# Antibody variants against an Rv2175c C-terminal domain-containing protein

The target is an Rv2175c C-terminal domain-containing protein from Microvirga.

Target sequence: MRTEDIKADLLRRADGTLSASEAARMLGTDVVTLQELAAESVVIALPLPGGTAYPACQFEIGGMVAGLSEVLRSMPIRSPWMRLEWLVTPDPALGGASPIEALRQGNVTEVIQLARS

Starting antibody Fv, with each chain numbered sequentially: VH: QVQLVQSGAEVKKPGASVKVSCKASGYTFTSGLIEWVRQAPRQGLEWMGEIFPRLNETRLNQKFKDRVTMTRDTSTSTVYMELSSLRSEDTAVYYCARLRFDGSEEYWGQGTLVTVSS VL: DIVMTQTPLSLSVTPGQPASISCRSSQSLVDIVGTNFLYWYLHKPGQPPQLLIYEASNRFSGVPDRFSGSGSGTDFTLKISRVEAEDVGVYYCMQGFSVPLTFGGGTKVEIK

Modelled complex:
Amino acid sequence: MRTEDIKADLLRRADGTLSASEAARMLGTDVVTLQELAAESVVIALPLPGGTAYPACQFEIGGMVAGLSEVLRSMPIRSPWMRLEWLVTPDPALGGASPIEALRQGNVTEVIQLARS
Amino acid sequence: QVQLVQSGAEVKKPGASVKVSCKASGYTFTSGLIEWVRQAPRQGLEWMGEIFPRLNETRLNQKFKDRVTMTRDTSTSTVYMELSSLRSEDTAVYYCARLRFDGSEEYWGQGTLVTVSS
Amino acid sequence: DIVMTQTPLSLSVTPGQPASISCRSSQSLVDIVGTNFLYWYLHKPGQPPQLLIYEASNRFSGVPDRFSGSGSGTDFTLKISRVEAEDVGVYYCMQGFSVPLTFGGGTKVEIK
């Protein structure tokens, strides 16, 4: 599978992307602060040809999906694409839900423990 | 301009503890991770762990898990690494660093020599 | 933990001659989109480590073009096209793929 096909599939499963300005508005902050949050492993940021993009699945009304920042800080893997892949891939340990789906269902502790493993 | 200034050299006996400080300036202290890396004489570089200053959370190398503590003081923009139950093999230069693994930034403290001898 | 193995342990090089350092990892360092999380550092006596190459092949800001990195997955190489006196020190590869971050054992480069 070509790299572009892998990226397209992951972004589709992530409900697309937001620009830096769009993601900053969702969080009630500015782009510089958003970039610092990405550096602190609070949010996934992807380097794309048109600029840094933010997988949309990370956001909901009121900001970030609850528990996501803690999950991201718990993951030993540093690749943002592999972090995204894990986040949007159904997992038998979560009853077939993806980690992001499980977070939206309120299963924060369970997802954090899985991220550490 | 970003600076990481570490505390001075220390001489310790086996079984003691050492606490090394790293004062940050030139950037927002709570932005990004601070890494701790040591280099023993005639041995390689070794990652000890990292601290997320905003949340005061750490990830530690399992080799040191029970002997290392990392803390921070936001009022002084300072992180600390404390290593307990010192052994002679802990003799090393200890570095703090601000690293952005994507090649955008790289800053290191000047290093702190810790000597453990009886 | 990902084990990083460097060869050779030391090099003694005539000024102006090339040098080549190998680094092998116990696990792949390339992610699903082709980024290699492999870094090269130079550690000179009395100074902190300095970054030379990030993501296997990119020179860090201010690093001379005589330094180049190559490789992918588990097998990586740092080359110095013409060694200069200022290049003396110990070279380390490091993986940034996952915590704990790990370094190779180092390669000491000296001038003959």

All structures and binding outcomes here are computational predictions, not experimental measurements.

Round 1. Relative to the starting sequence, light-chain D31I is predicted to strongly disfavor complex formation. The aspartate hydrogen-bonds to target S79 and lies against S79 and M82, where a loop runs into a helix. With isoleucine, the antibody docks differently and the new side chain meets target D30 instead. Isoleucine has no side-chain hydrogen-bond acceptor, so a polar anchor for the original orientation has probably been lost. The starting design remains the parent sequence.

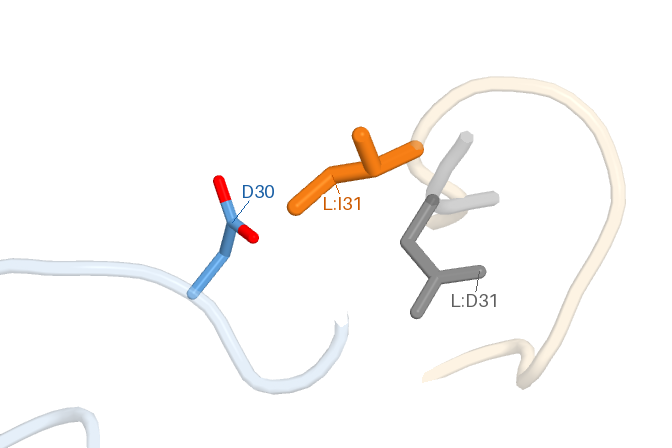
Light-chain D31I near target D30, with the old binder laid onto the new pose; the old side chain is gray, the new one orange and the target residue blue. Only one of the repeated predictions is pictured each time, with dashes for its possible hydrogen bonds; some don't hold up in repeat predictions, and the text doesn't count them.

Round 2. Light-chain F37L is a large predicted loss for binding. The phenylalanine, in CDR-L1, rests against target loop residue S79, whereas the leucine variant cannot be placed reliably on the target. Both side chains are hydrophobic, which suggests that the reach or flat face of the ring matters here. F37 is kept.

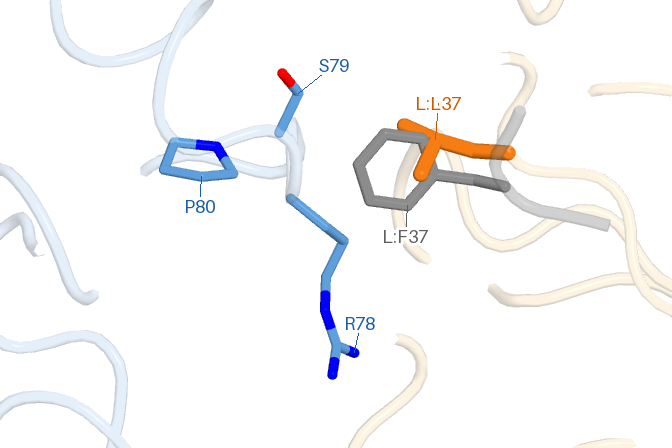
Light-chain F37L beside target R78, S79 and P80.

Round 3. Incorporating light-chain V33Y and F97T is expected to reduce affinity sharply. In the parent sequence, V33 of CDR-L1 fits against the target's helical residues T3, K7 and W81. F97 of CDR-L3 covers target I77 and M82 while its backbone hydrogen-bonds to that of R78. The variant has no well-defined binding mode. Tyrosine may crowd the first site, or threonine may suit the second poorly, but their effects cannot be separated. Neither is retained.

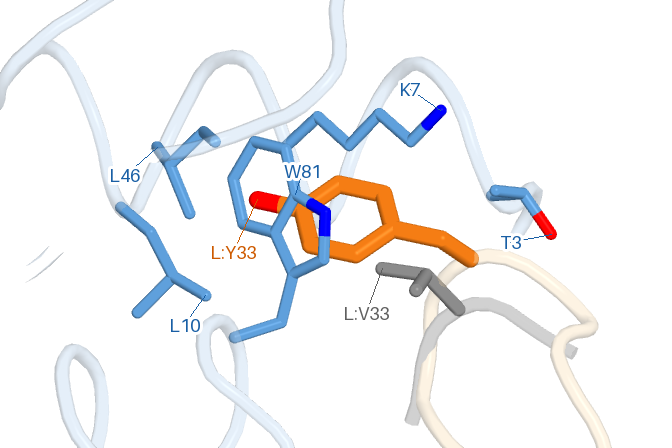
Light-chain V33Y, laid onto the parent's pose, with target T3, K7, L10, L46 and W81.

Round 4. In simulations of the complex, the variant with heavy-chain L55D and light-chain D31T is predicted to bind far less favorably than the parent sequence. L55, in CDR-H2, originally lies along target R73, and D31 bonds to target S79. An aspartate might in principle pair with the arginine, and threonine can form hydrogen bonds, but the modelled complex is too uncertain to support either idea. Either substitution could be responsible, and both are dropped.

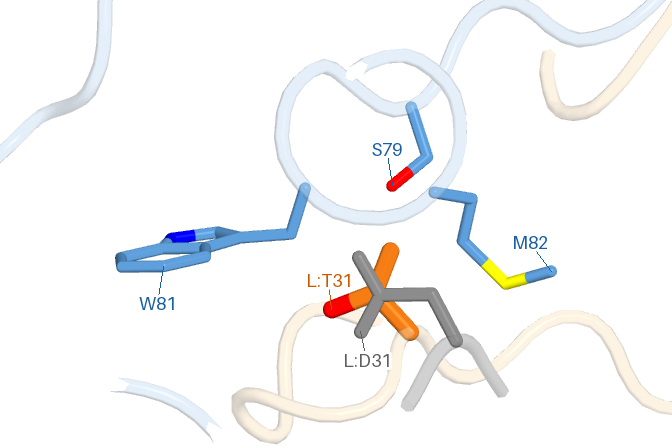
Light-chain D31T with target S79, W81 and M82.

Round 5. Light-chain D31S, made alone, seems in the predictions to strongly disfavor complex formation. Serine is small and polar, yet no dependable arrangement replaces the aspartate's contacts with target S79 and M82. Taken with the isoleucine and threonine variants, this suggests that the site depends on the carboxylate's geometry or charge, which a hydroxyl does not reproduce. D31 stays.

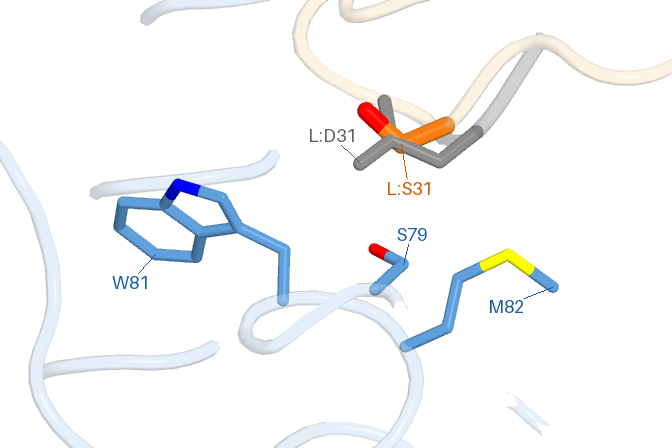
Light-chain D31S, laid onto the parent's pose, with target S79, W81 and M82.

Round 6. Light-chain V33T is a large computed loss for binding. Threonine has nearly the shape of valine, with a hydroxyl in place of a methyl group, but the fit against target T3, K7 and W81 gives way to an uncertain placement. A likely reason is the cost of removing water from a hydroxyl next to the tryptophan ring and the lysine's hydrocarbon stem. The parent sequence keeps valine.

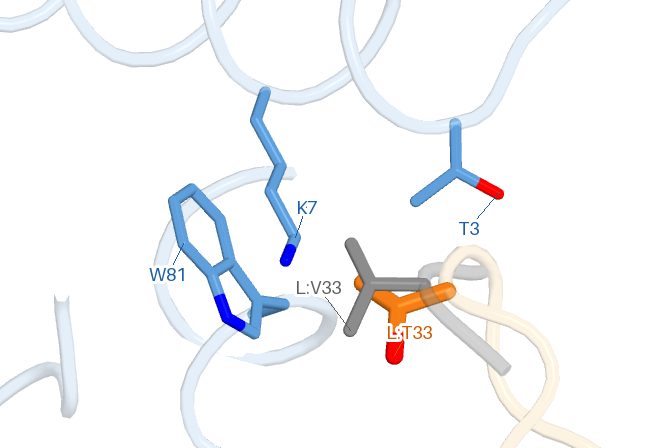
Light-chain V33T with target T3, K7 and W81.

Round 7. Incorporating light-chain S98I is predicted to boost affinity. This CDR-L3 position meets target loop residues P76 and I77 both before and after the substitution. Those partners are nonpolar, so in this background isoleucine plausibly offers them a better-matched surface than serine does. S98I enters the parent sequence.

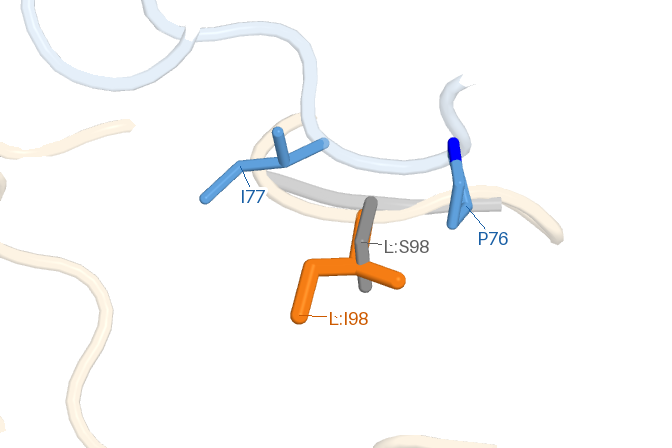
Light-chain S98I beside target P76 and I77.

Round 8. The light-chain I32L variant is modelled to bind about as favorably as the parent sequence. Either isomer reaches from CDR-L1 into the helical patch formed by target I6, W81, M82 and E85. The patch appears to accept an aliphatic side chain of this size with either branching pattern. With no clear advantage to leucine, I32 is kept.

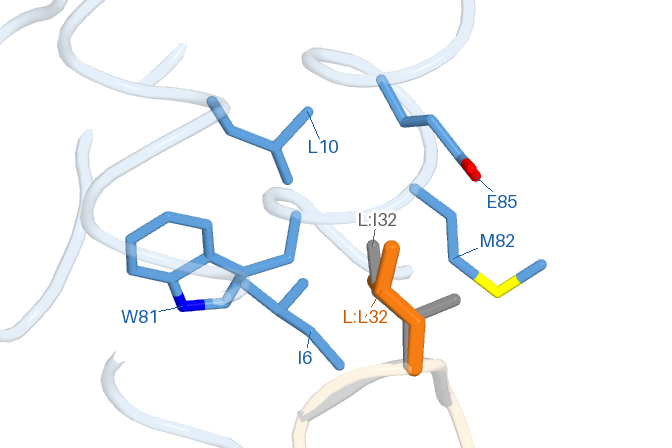
Light-chain I32L among target I6, L10, W81, M82 and E85.

Round 9. Relative to the parent sequence, heavy-chain S31G with light-chain F97E is predicted to strongly disfavor complex formation. S31, in CDR-H1, sits against target E36, whereas glycine only grazes E36 and E40. E97 preserves the backbone hydrogen bond to target R78 but gives up the ring's contacts with I77 and M82. A charge beside those nonpolar residues may be costly, and glycine may loosen its loop, though the share of each is unknown. Both substitutions are discarded.

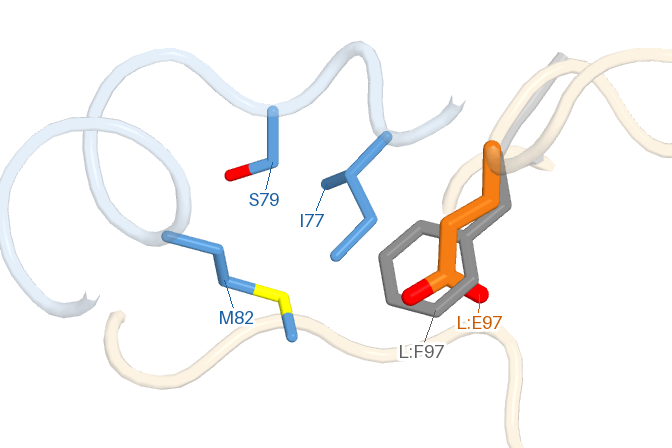
Light-chain F97E with target I77, S79 and M82.

Round 10. Light-chain V30Q is essentially binding-neutral in the predictions. Although it adjoins light-chain D31, this position makes no persistent contact with the target as either valine or glutamine. That probably explains its tolerance within an otherwise sensitive loop. The parent sequence is unchanged.

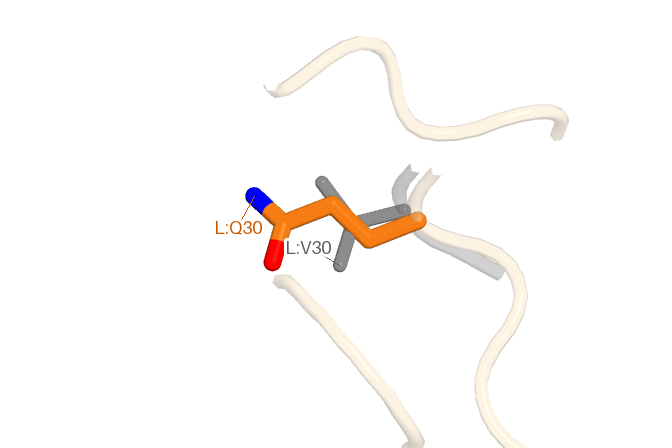
Light-chain V30Q, with no target residue close enough to be drawn.

Round 11. Incorporating heavy-chain L33N is expected to raise affinity. The leucine, in CDR-H1, only brushes target A39, and asparagine makes similarly faint contact with A39 and E40. A polar amide may be more comfortable near the glutamate, but these contacts do not explain the gain. L33N is carried forward alongside light-chain S98I.

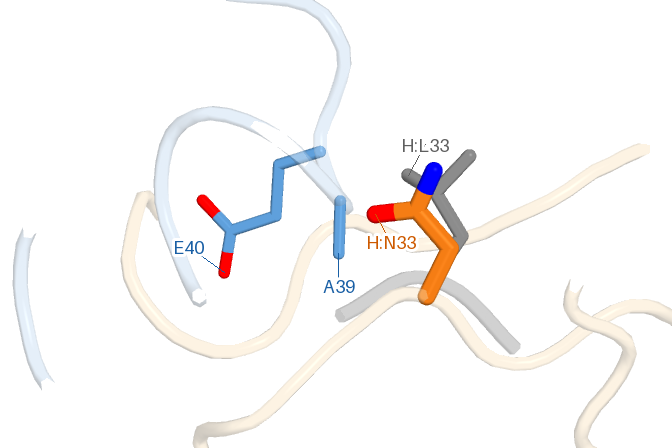
Heavy-chain L33N near target A39 and E40.

Round 12. In simulations, the variant with heavy-chain F52D and light-chain I32Y is predicted to bind less favorably than the parent sequence. F52, in CDR-H2, contacts target E40 and R73. Aspartate keeps only the E40 contact, bringing like charges together, and the salt bridge from heavy-chain E50 to target R78 also disappears. Y32 retains the isoleucine's partners, reaches target L10, and adds hydrogen bonds to E85 and the W81 backbone. Repulsion at E40 may outweigh these additions, although the tyrosine is not tested alone and could carry its own cost. Neither substitution is adopted.

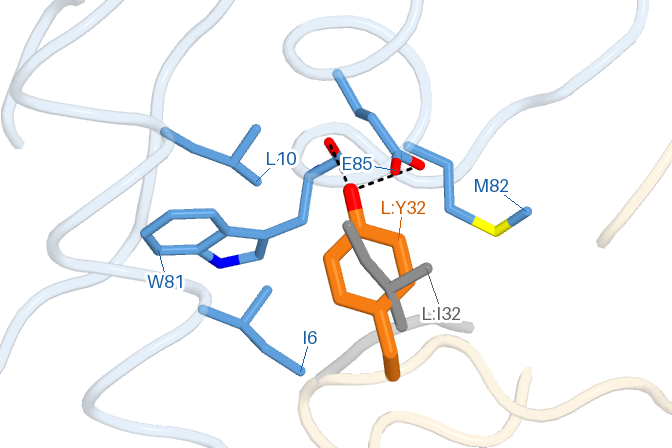
Light-chain I32Y among target I6, L10, W81, M82 and E85.

Round 13. Light-chain F97I seems to leave predicted complex formation about unaffected. The backbone hydrogen bond to target R78 survives, while the side-chain contacts with I77 and M82 lapse. The ring therefore appears dispensable when a hydrophobic residue replaces it. The predicted losses in rounds 3 and 9 more likely reflect polarity at this position or the accompanying substitutions. F97 remains in the parent sequence.

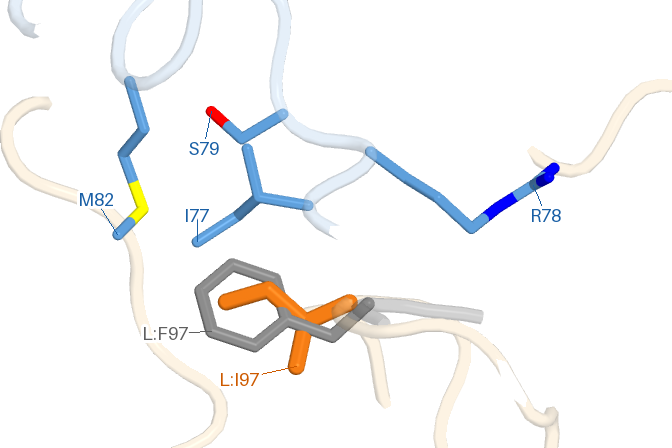
Light-chain F97I with target I77, R78, S79 and M82.

Round 14. Heavy-chain F52R with light-chain V99Y is a predicted gain for binding. Where phenylalanine simply touched target E40 and R73, arginine forms a salt bridge with E40 and contacts V42, although it lies near the like-charged R73. Y99, in CDR-L3, keeps valine's backbone hydrogen bond to target P76 and its contacts with P76 and R78, and adds a hydrogen bond to R78. Elsewhere, heavy-chain R98 and R100 gain salt bridges to target E36, heavy-chain R54 meets target L37, and heavy-chain E50 loses its bridge to target R78. Better charge matching with the acidic helix would fit both this result and round 12, but neither substitution can be credited alone. Both join the parent sequence.

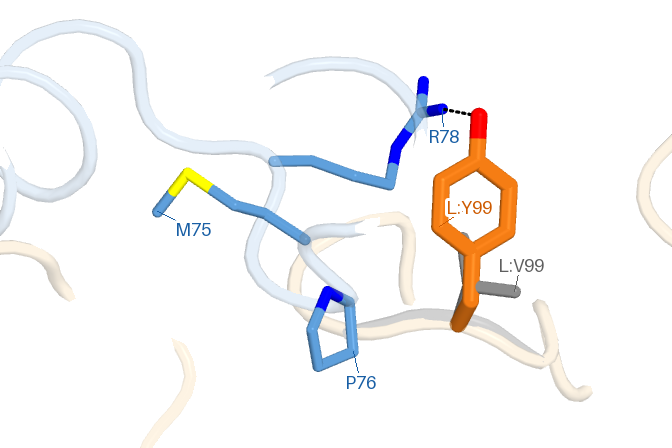
Light-chain V99Y with target M75, P76 and R78.

Round 15. Incorporating light-chain I98S, which restores the starting residue, is not expected to alter affinity appreciably. Isoleucine's close fit against target P76 and I77 becomes a glancing contact with P76, I77 and R78, while heavy-chain N33 settles against target E40. The contrast with round 7 suggests that the isoleucine matters less once other parts of the interface have changed. The parent sequence retains I98.

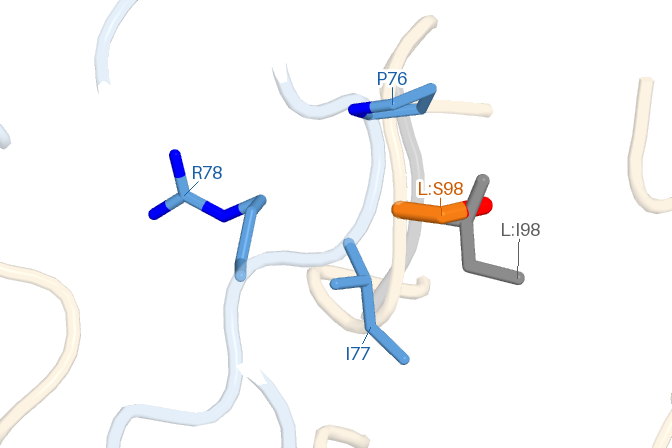
Light-chain I98S with target P76, I77 and R78.

Round 16. In simulations, the heavy-chain E57F variant is computed to bind less favorably than the parent sequence. The CDR-H2 glutamate lies along target R73 and forms a salt bridge with it, whereas phenylalanine keeps the contact without the charge pairing. Heavy-chain R52 also loses its salt bridge to target E40 and its packing against E40 and V42, hydrogen-bonding to the E40 backbone instead. E57 may thus both hold target R73 and offset its charge enough for R52 to sit nearby. The substitution is not kept.

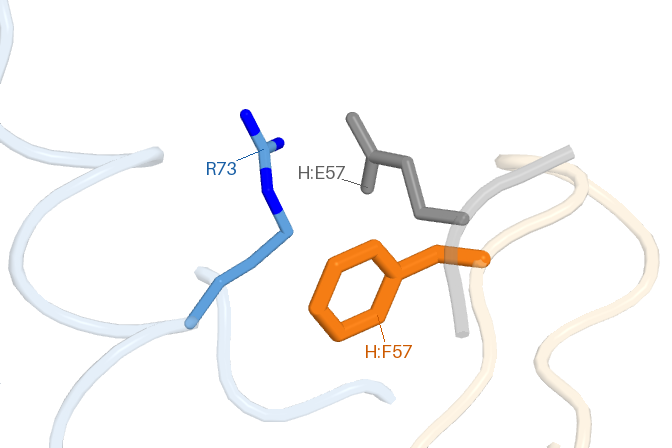
Heavy-chain E57F beside target R73.

The best design overall is the parent sequence established in round 14, carrying heavy-chain L33N and F52R and light-chain S98I and V99Y. It is predicted to bind far more favorably than the starting design, and its interface is modelled with confidence.

Final sequence: VH: QVQLVQSGAEVKKPGASVKVSCKASGYTFTSGNIEWVRQAPRQGLEWMGEIRPRLNETRLNQKFKDRVTMTRDTSTSTVYMELSSLRSEDTAVYYCARLRFDGSEEYWGQGTLVTVSS VL: DIVMTQTPLSLSVTPGQPASISCRSSQSLVDIVGTNFLYWYLHKPGQPPQLLIYEASNRFSGVPDRFSGSGSGTDFTLKISRVEAEDVGVYYCMQGFIYPLTFGGGTKVEIK

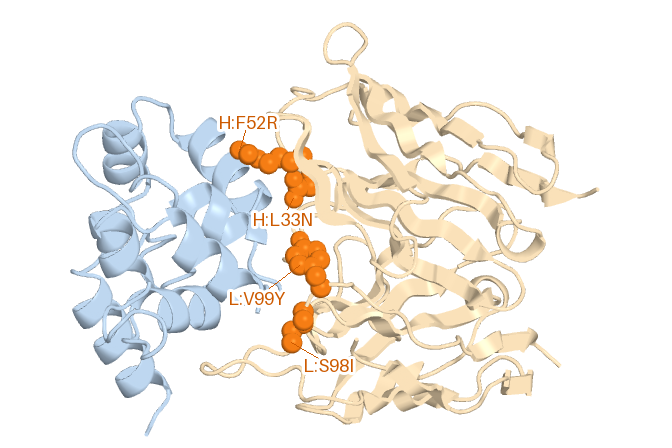
The whole final complex, with the target pale blue, the binder pale orange and the side chains that differ from the start as orange spheres.

On the light chain, the predictions favor a closely specified CDR-L1. They call for aspartate at position 31 to bond with target S79, phenylalanine at 37 against the same serine, and a compact nonpolar valine at 33 against target T3, K7 and W81. Position 32 accepts isoleucine or leucine. CDR-L3 holds the target's P76 to R78 loop through backbone hydrogen bonds and allows more side-chain freedom. Phenylalanine or isoleucine serves at 97, isoleucine at 98 helps depending on the background, and tyrosine at 99 is favored in combination with heavy-chain R52.

On the heavy chain, the predictions favor complementary charge. Arginines at 52 and 54 face target E40, those at 98 and 100 face target E36, and glutamate at 57 pairs with target R73. Asparagine is preferred to leucine at 33, for reasons that remain unclear.

The predictions argue against removing the charge of heavy-chain E57 and against even conservative-looking substitutions at light-chain 31, 33 and 37. On the weaker evidence of paired substitutions, they also disfavor an acid at heavy-chain 52 and a polar or charged side chain at light-chain 97.